# Designing a minibinder for a ketosteroid isomerase-like protein

The target is a ketosteroid isomerase-like protein from Actinomycetes.

Target sequence: MTTRDQRDQVRRLYELIDERDFAGLAALFDKDAVYHRPGCDVLVGRDGIERFYTEERTISSGAHTLSRIIVSDRDVAVEGAFEGALDDGRQIAHRFAELFRLSEEGLFTRRDSFLFVSTI

Starting binder sequence: MKVYVNPLEDTPENYRYAKLLAEALVEPLGFRLYEIPLENGDTDWVFYDPKTDKIGFIIRFKKR

This is the structural model for those sequences.
């Protein structure tokens, strides 16, 4: 797996979220993947991640802008910004950082999210 | 204003994993990283943004 492949997988993850293709998003994760979000219970497994995005996530629209992607082996760090709207019409914007790990097959096994500052 | 504290287990692997984030933020964006040992044995990595004079976020390495 090359550095370009790792970058492409990370970019694809955010593209699928923004397109609201949550089945495609879930397919990028390993079956037993772990997704840790600030202040929330961990999401375990591809199925748990898909269920969260389809049933629990309250963001009706949005766009991720990636400012920096750093790769070391199968680990990836990302820094960026998100702008979007909640289901109730409120606008949100925040900067974020994330850490990812990919399997040898190119699936995400780990995602850890870090928010810079609460804006709500 | 609330600063989120994001936990990771205190393992050599997690320090190496989190170091990538420091590489993304400290030199390129001017963040400062402070390592603060806590009384309970945990260690905080505080990512401070001098441009805004505010803490961006904290990673807390939790002892097992």
């Amino acid at each position: 797996m090359t550095t370009r492949d790792q970058r492409d997988q990370v970019r694809r993850l955010y593209e699928l979220i923004d397109e609201r293709d949550f089945a495609g998003l879930a397919a990028l994760f390993d079956k037993d993947a772990v997704y840790h979000r600030p202040g929330c219970d961990v999401l375990v497994g591809r199925d748990g991640i898909e269920r969260f995005y389809t049933e629990e996530r309250t963001i009706s629209s949005g766009a991720h802008t990636l400012s920096r992607i750093i790769v070391s082996d199968r680990d990836v760090a990302v820094e960026g910004a998100f702008e979007g709207a909640l289901d109730d019409g409120r606008q949100i914007a925040h900067r974020f950082a994330e850490l990812f790990r990919l399997s040898e097959e190119g699936l995400f096994t780990r995602r850890d999210s870090f928010l810079f500052v609460s804006t709500i | 204003m609330k600063v989120y504290v994001n936990p990771l287990e205190d393992t050599p692997e997690n320090y190496r994993y989190a170091k990538l984030l420091a590489e993304a933020l400290v030199e390129p964006l001017g963040f400062r990283l402070y390592e603060i040992p806590l009384e309970n044995g945990d260690t905080d990595w505080v990512f401070y943004d001098p441009k805004t004079d505010k803490i961006g976020f904290i990673i807390r390495f939790k002892k097992r």

All structures and binding effects described here are computed predictions, and none is measured.

## E23L/F57Y

What does E23L/F57Y do to the starting binder? The pair is predicted to be advantageous. On binder strand 4, F57 lies against target A97, F114 and F116. Tyrosine keeps these neighbors and adds hydrogen bonds to target E79 and the backbone of F96, while binder N6 gains hydrogen bonds to the target backbone.

Position 23, on binder helix 1, only grazes target I70 before and after. Tyrosine makes the more visible change, but neither replacement is tested alone. Both enter the parent sequence, on which the next step builds.

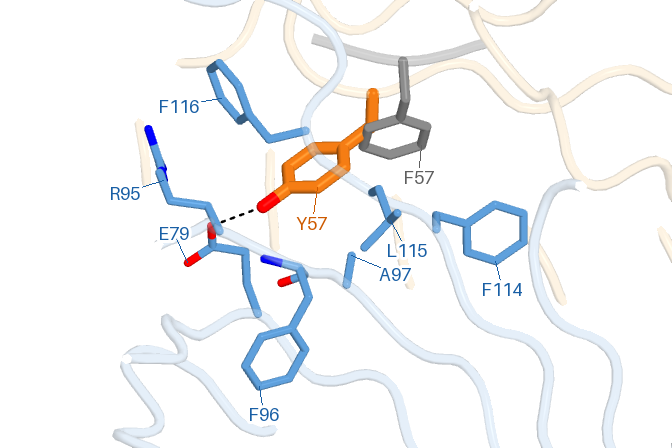
F57Y beside target E79, F96, F114 and F116, with the old side chain gray, the new one orange and target residues blue. The close-ups each come from a single predicted structure, whose polar contacts are dashed; the description keeps to bonds found in a majority of the models.

## L20F/Y57A

How does L20F/Y57A compare? It is predicted to bind far worse, with no reliable placement on the target. In the parent sequence, helix residue L20 rests against target I70, V71, S72, D75, V76 and A77. A rigid phenyl ring may fit that surface poorly, while alanine at binder position 57 gives up both the ring and its hydroxyl. Neither replacement is kept.

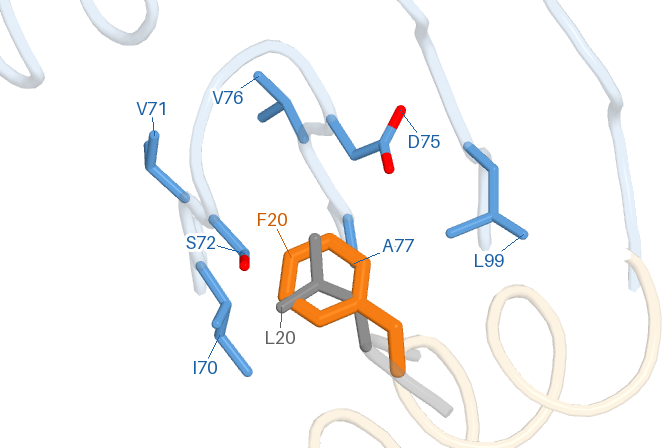
L20F with target I70, S72, D75 and A77.

## L8Y/I59Y

What follows from placing two tyrosines with L8Y/I59Y? Affinity is expected to drop sharply. L8, on binder strand 1, only brushes target R110 and D112, and I59, on strand 4, sits against target F114. Larger rings might crowd the interface or disturb the binder's fold, but the modelled complex is too uncertain to say. The parent sequence stands.

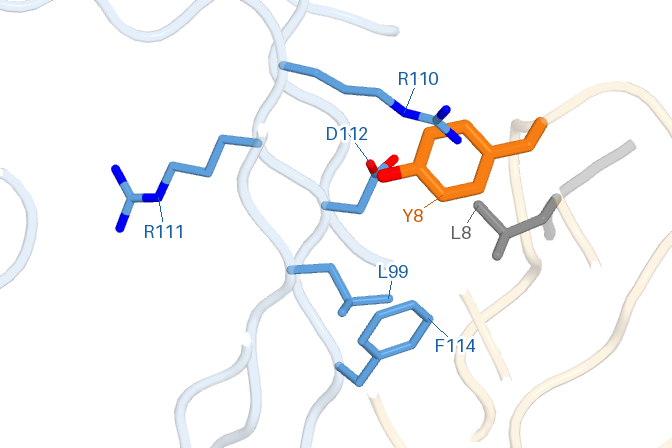
L8Y, laid onto the earlier design's pose, near target R110, D112 and F114.

## A24W/K54T

What happens when one side chain grows and another shrinks, as in A24W/K54T? The result is a much poorer predicted binder and is set aside. On the binder helix, A24 touches target I70, and tryptophan reaches target R68 as well.

On binder strand 4, K54 lies along target S118 and I120 and hydrogen-bonds to the I120 backbone, whereas threonine holds no consistent contact. Binder N14 also loses its hydrogen bond to target R110, although binder Y17 gains one. The added contacts apparently do not repay the losses.

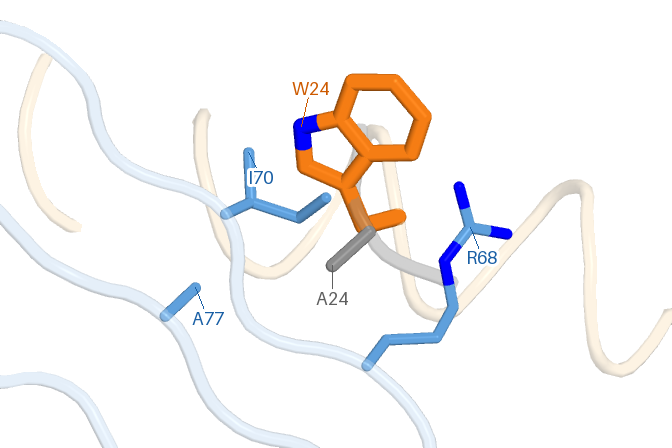
A24W beside target R68, I70 and A77.

## Y17I/K54L

How do the aliphatic side chains of Y17I/K54L fare? They are predicted to be severely damaging, and no dependable binding arrangement emerges. Binder helix residue Y17 nestles among target D75, L99, F100, R110 and D112, hydrogen-bonding to D112 and the L99 backbone. Isoleucine has neither its reach nor its hydroxyl. Binder K54 loses its amino group in the same step, so the cost may be shared. Both replacements are dropped.

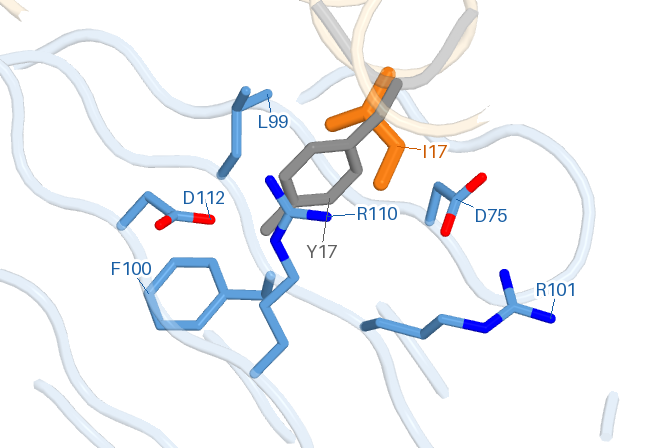
Y17I among target D75, L99, R110 and D112.

## N6F/Y17F

What about two phenylalanines, N6F/Y17F? This pair is expected to reduce affinity and is not retained. N6, on binder strand 1, hydrogen-bonds to the backbone of target H36 and S113. A phenylalanine side chain can supply neither these bonds nor those of binder Y17.

The binder adopts a different pose, with F6 against target D75, V76, A77 and L99, and F17 against a patch including target I70, E79 and A97. This suggests that the original polar groups help specify where the binder sits.

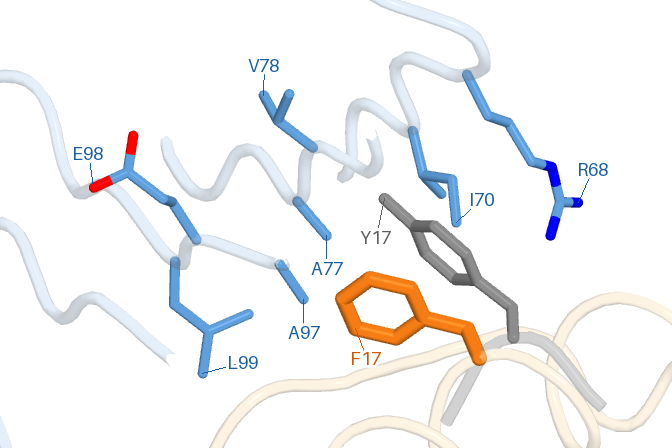
Y17F, with the old binder laid onto the new pose, near target I70, A77, A97 and L99.

## L8G/A24I

Where does L8G/A24I lead? It is predicted to diminish binding greatly, leaving the binder's position unresolved. Glycine removes a side chain that only skims target R110 and D112, but its flexibility may loosen binder strand 1. Isoleucine puts branched bulk where binder A24 meets target I70, and it favors a helix less than alanine does. Either effect could matter, and the parent sequence is unchanged.

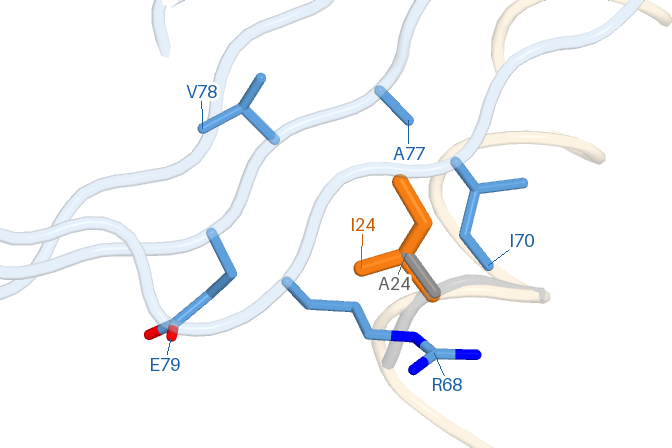
A24I, superimposed on the earlier design's pose, with target R68, I70 and A77.

## N14K/A18W

How does the binder respond to N14K/A18W in its helix? It is predicted to bind much worse, without a trustworthy pose, so the pair is discarded. Binder N14 hydrogen-bonds to target R110, and lysine would bring a positive charge toward that arginine. Binder A18 has only faint contact with target L99, which need not mean there is room for tryptophan. Repulsion and crowding are both plausible.

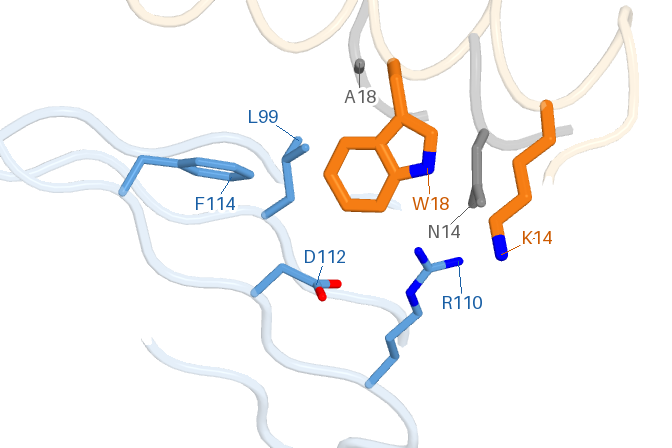
A18W and N14K, laid onto the earlier design's pose, near target L99, R110, D112 and F114.

## N6Y/Y17R

What is the effect of N6Y/Y17R? The combination is predicted to be damaging and is not carried forward. Binder Y6 hydrogen-bonds to target H36 but lacks asparagine's bonds to the target backbone. Binder R17 keeps the bond to the target L99 backbone and forms salt bridges with target D75 and D112.

However, it also sits close to positively charged target R110, which loses its hydrogen bond to binder N14. On a patch of mixed charge, repulsion may offset new salt bridges.

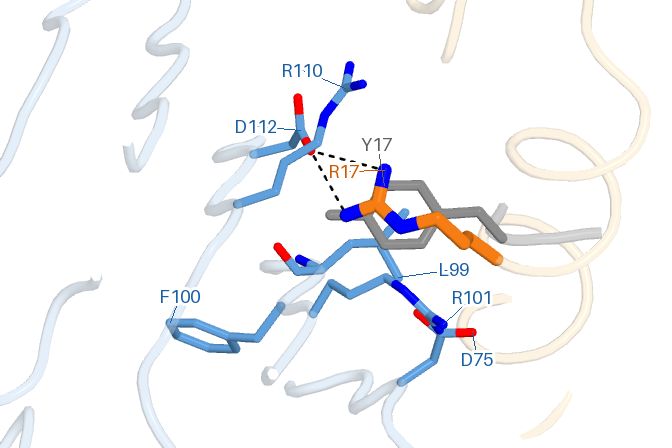
Y17R with target D75, L99, R110 and D112.

## P28G/Y57I

What comes of P28G/Y57I? It is expected to enhance affinity. Binder helix residue P28 rests on target R68, while glycine only grazes target R68 and E79. Binder I57 keeps contact with target F116 but surrenders tyrosine's hydrogen bonds and wider packing.

These local losses do not explain the gain. Elsewhere, binder Y4 now meets target L115, binder N6 bonds to the backbone of target L115 instead of H36, and binder L8 reaches target F114. The binder may therefore settle more favorably as a whole. Both replacements join E23L in the parent sequence.

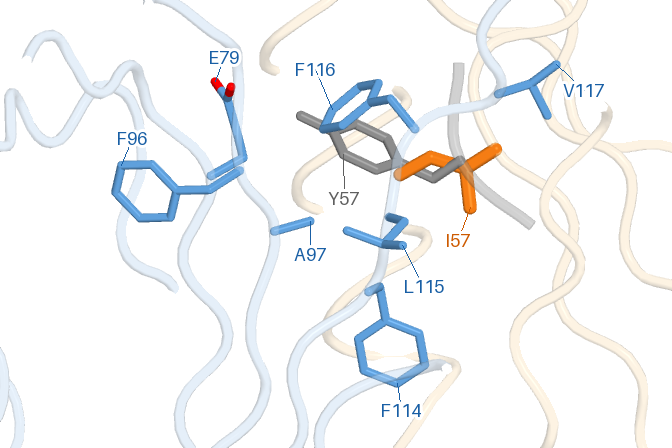
Y57I beside target E79, A97, F114 and F116.

## A18E/I55A

Does A18E/I55A matter, given how lightly both positions touch the target? It is predicted to be highly damaging, with no convincing complex. Binder A18 just reaches target L99, and I55, on binder strand 4, just reaches target V117, so lost contacts explain little. Glutamate may bury a charge, or alanine may weaken the binder's own strand and core. The parent sequence keeps both original residues.

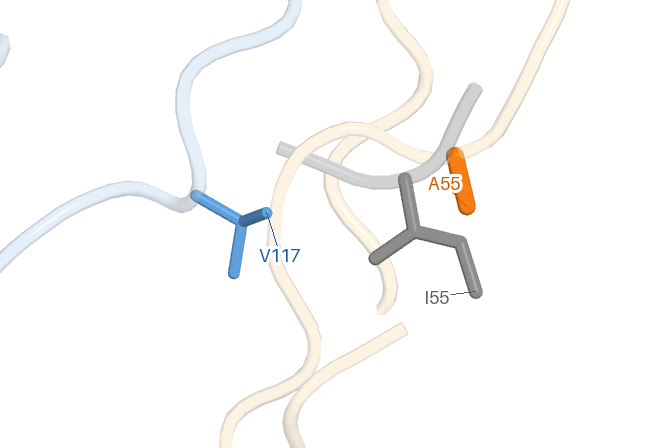
I55A next to target V117.

## L29K/I57F

Which way does L29K/I57F move the design? It gives a far poorer predicted binder and is rejected. Binder helix residue L29 lies against target E79, R95 and F116. Lysine forms a salt bridge with E79 but lets go of the others.

Binder F57 adds target A97 and F114 to its F116 contact, yet binder L20 pulls away from target I70, V71 and A77. The local gains may come at the expense of how the helix is seated.

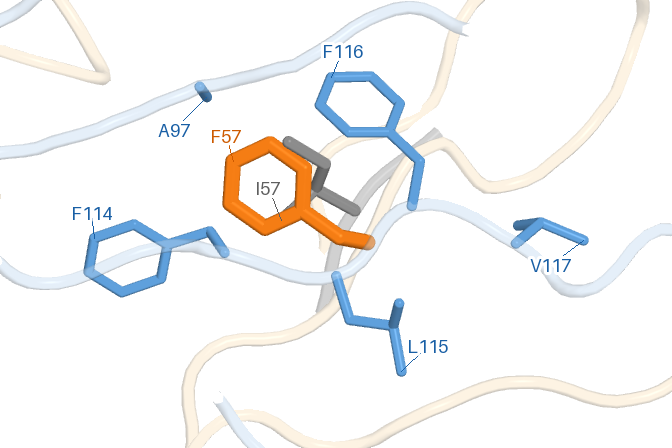
I57F with target A97, F114 and F116.

## L8D/G28Y

What should we expect from L8D/G28Y? The pair is predicted to diminish binding steeply, and its new contacts cannot be assigned with confidence. Binder L8 now leans on target F114, a nonpolar contact that aspartate would replace with a charge near target D112. At binder position 28, tyrosine adds a large ring where glycine scarcely meets target R68 and E79, and it may not fit. Neither replacement is adopted.

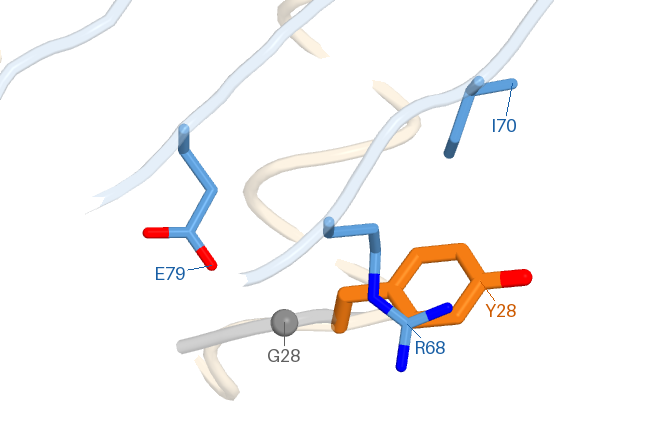
G28Y, placed on the earlier design's pose, near target R68, I70 and E79.

## L8D/E27Y

And when the aspartate has another partner, in L8D/E27Y? This variant is also predicted to bind far worse, with no clear pose, and the parent sequence holds. Binder helix residue E27 forms a salt bridge with target R68 that neutral tyrosine cannot reproduce. The recurrence of L8D casts suspicion on losing the contact with target F114, although L8D is never tested alone.

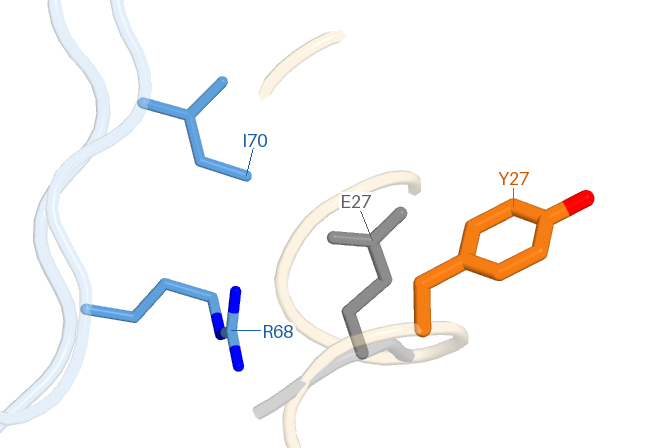
E27Y, overlaid on the earlier design's pose, beside target R68 and I70.

## L29P/I57F

How does L29P/I57F perform? It is expected to reduce affinity greatly and is left behind. Binder P29 retains contact with target E79 but loses R95 and F116, and proline may also distort the helix. Binder F57 again covers target A97, F114 and F116, while binder I58 loses target V117. Both steps that restore F57 also remove L29, so their effects cannot be separated.

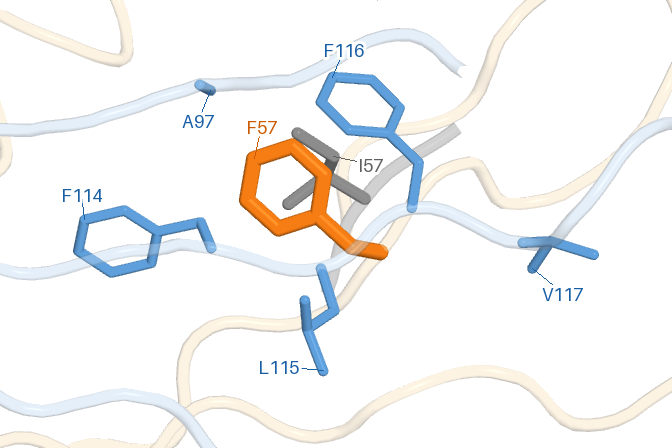
I57F near target A97, F114, F116 and V117.

## L20Y/E27K

What does L20Y/E27K bring to the binder helix? The pair is predicted to diminish binding and is not kept. Binder Y20 gains a hydrogen bond to target S72 and still touches I70 and D75, but loses leucine's contacts with target V71, V76 and A77. Binder K27 replaces the salt bridge to target R68 with a hydrogen bond from its own backbone. Reduced packing and the reversed charge probably outweigh the new bonds.

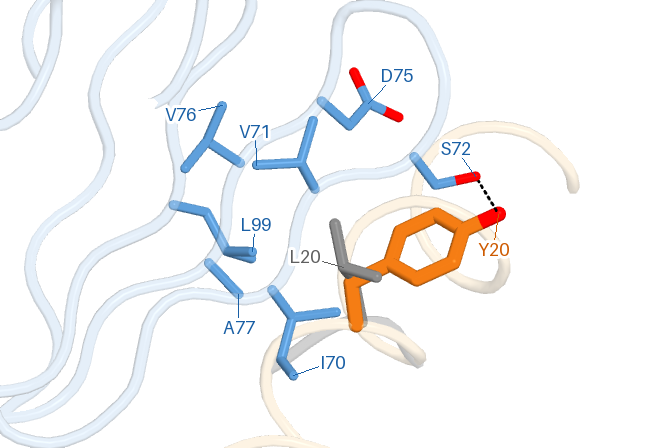
L20Y among target I70, V71, S72, D75 and A77.

## What the target wants from a binder

The best design overall carries E23L/P28G/F57I relative to the start and is predicted to bind far better, with a confidently modelled interface.

Final binder sequence: MKVYVNPLEDTPENYRYAKLLALALVEGLGFRLYEIPLENGDTDWVFYDPKTDKIGIIIRFKKR

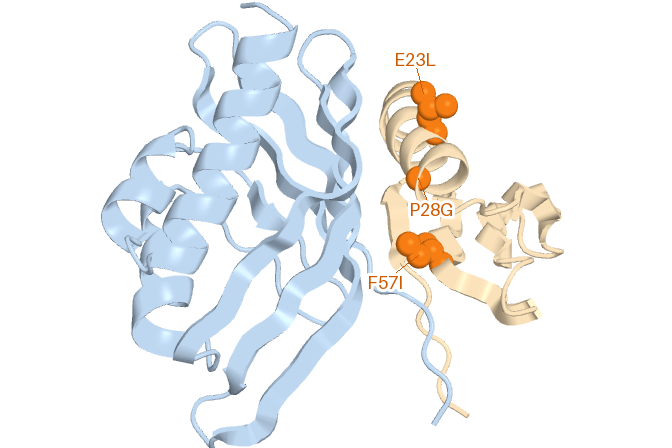
The whole final complex, with the target pale blue, the binder pale orange and side chains that differ from the start as orange spheres.

Along the binder helix, the predictions favor tyrosine at 17, combining ring packing with hydrogen bonds to target D112 and the L99 backbone. They favor leucines at 20 and 21 against the target's sheet, a small alanine at 24 beside target I70, and leucine at 29 reaching target F116. Around these, binder E13, N14 and E27 complement target R101, R110 and R68, respectively.

On the binder strands, the favored arrangement places aliphatic L8, I57, I58 and I59 against target F114, F116 and V117. Binder N6 hydrogen-bonds to the target backbone, and binder G56 pairs backbone to backbone with target V117.

Because replacements come in pairs, preferences at single positions remain inferences, and those for binder E13, L21, G56 and I58 rest on modelled contacts alone. Within those limits, the predictions favor avoiding rings at binder position 20, extra bulk at 18 and 24, positive charge at 14, 17 and 27, and loss of leucine at 8 or 29. They favor keeping the helix and strands seated together over adding a contact at any one side chain.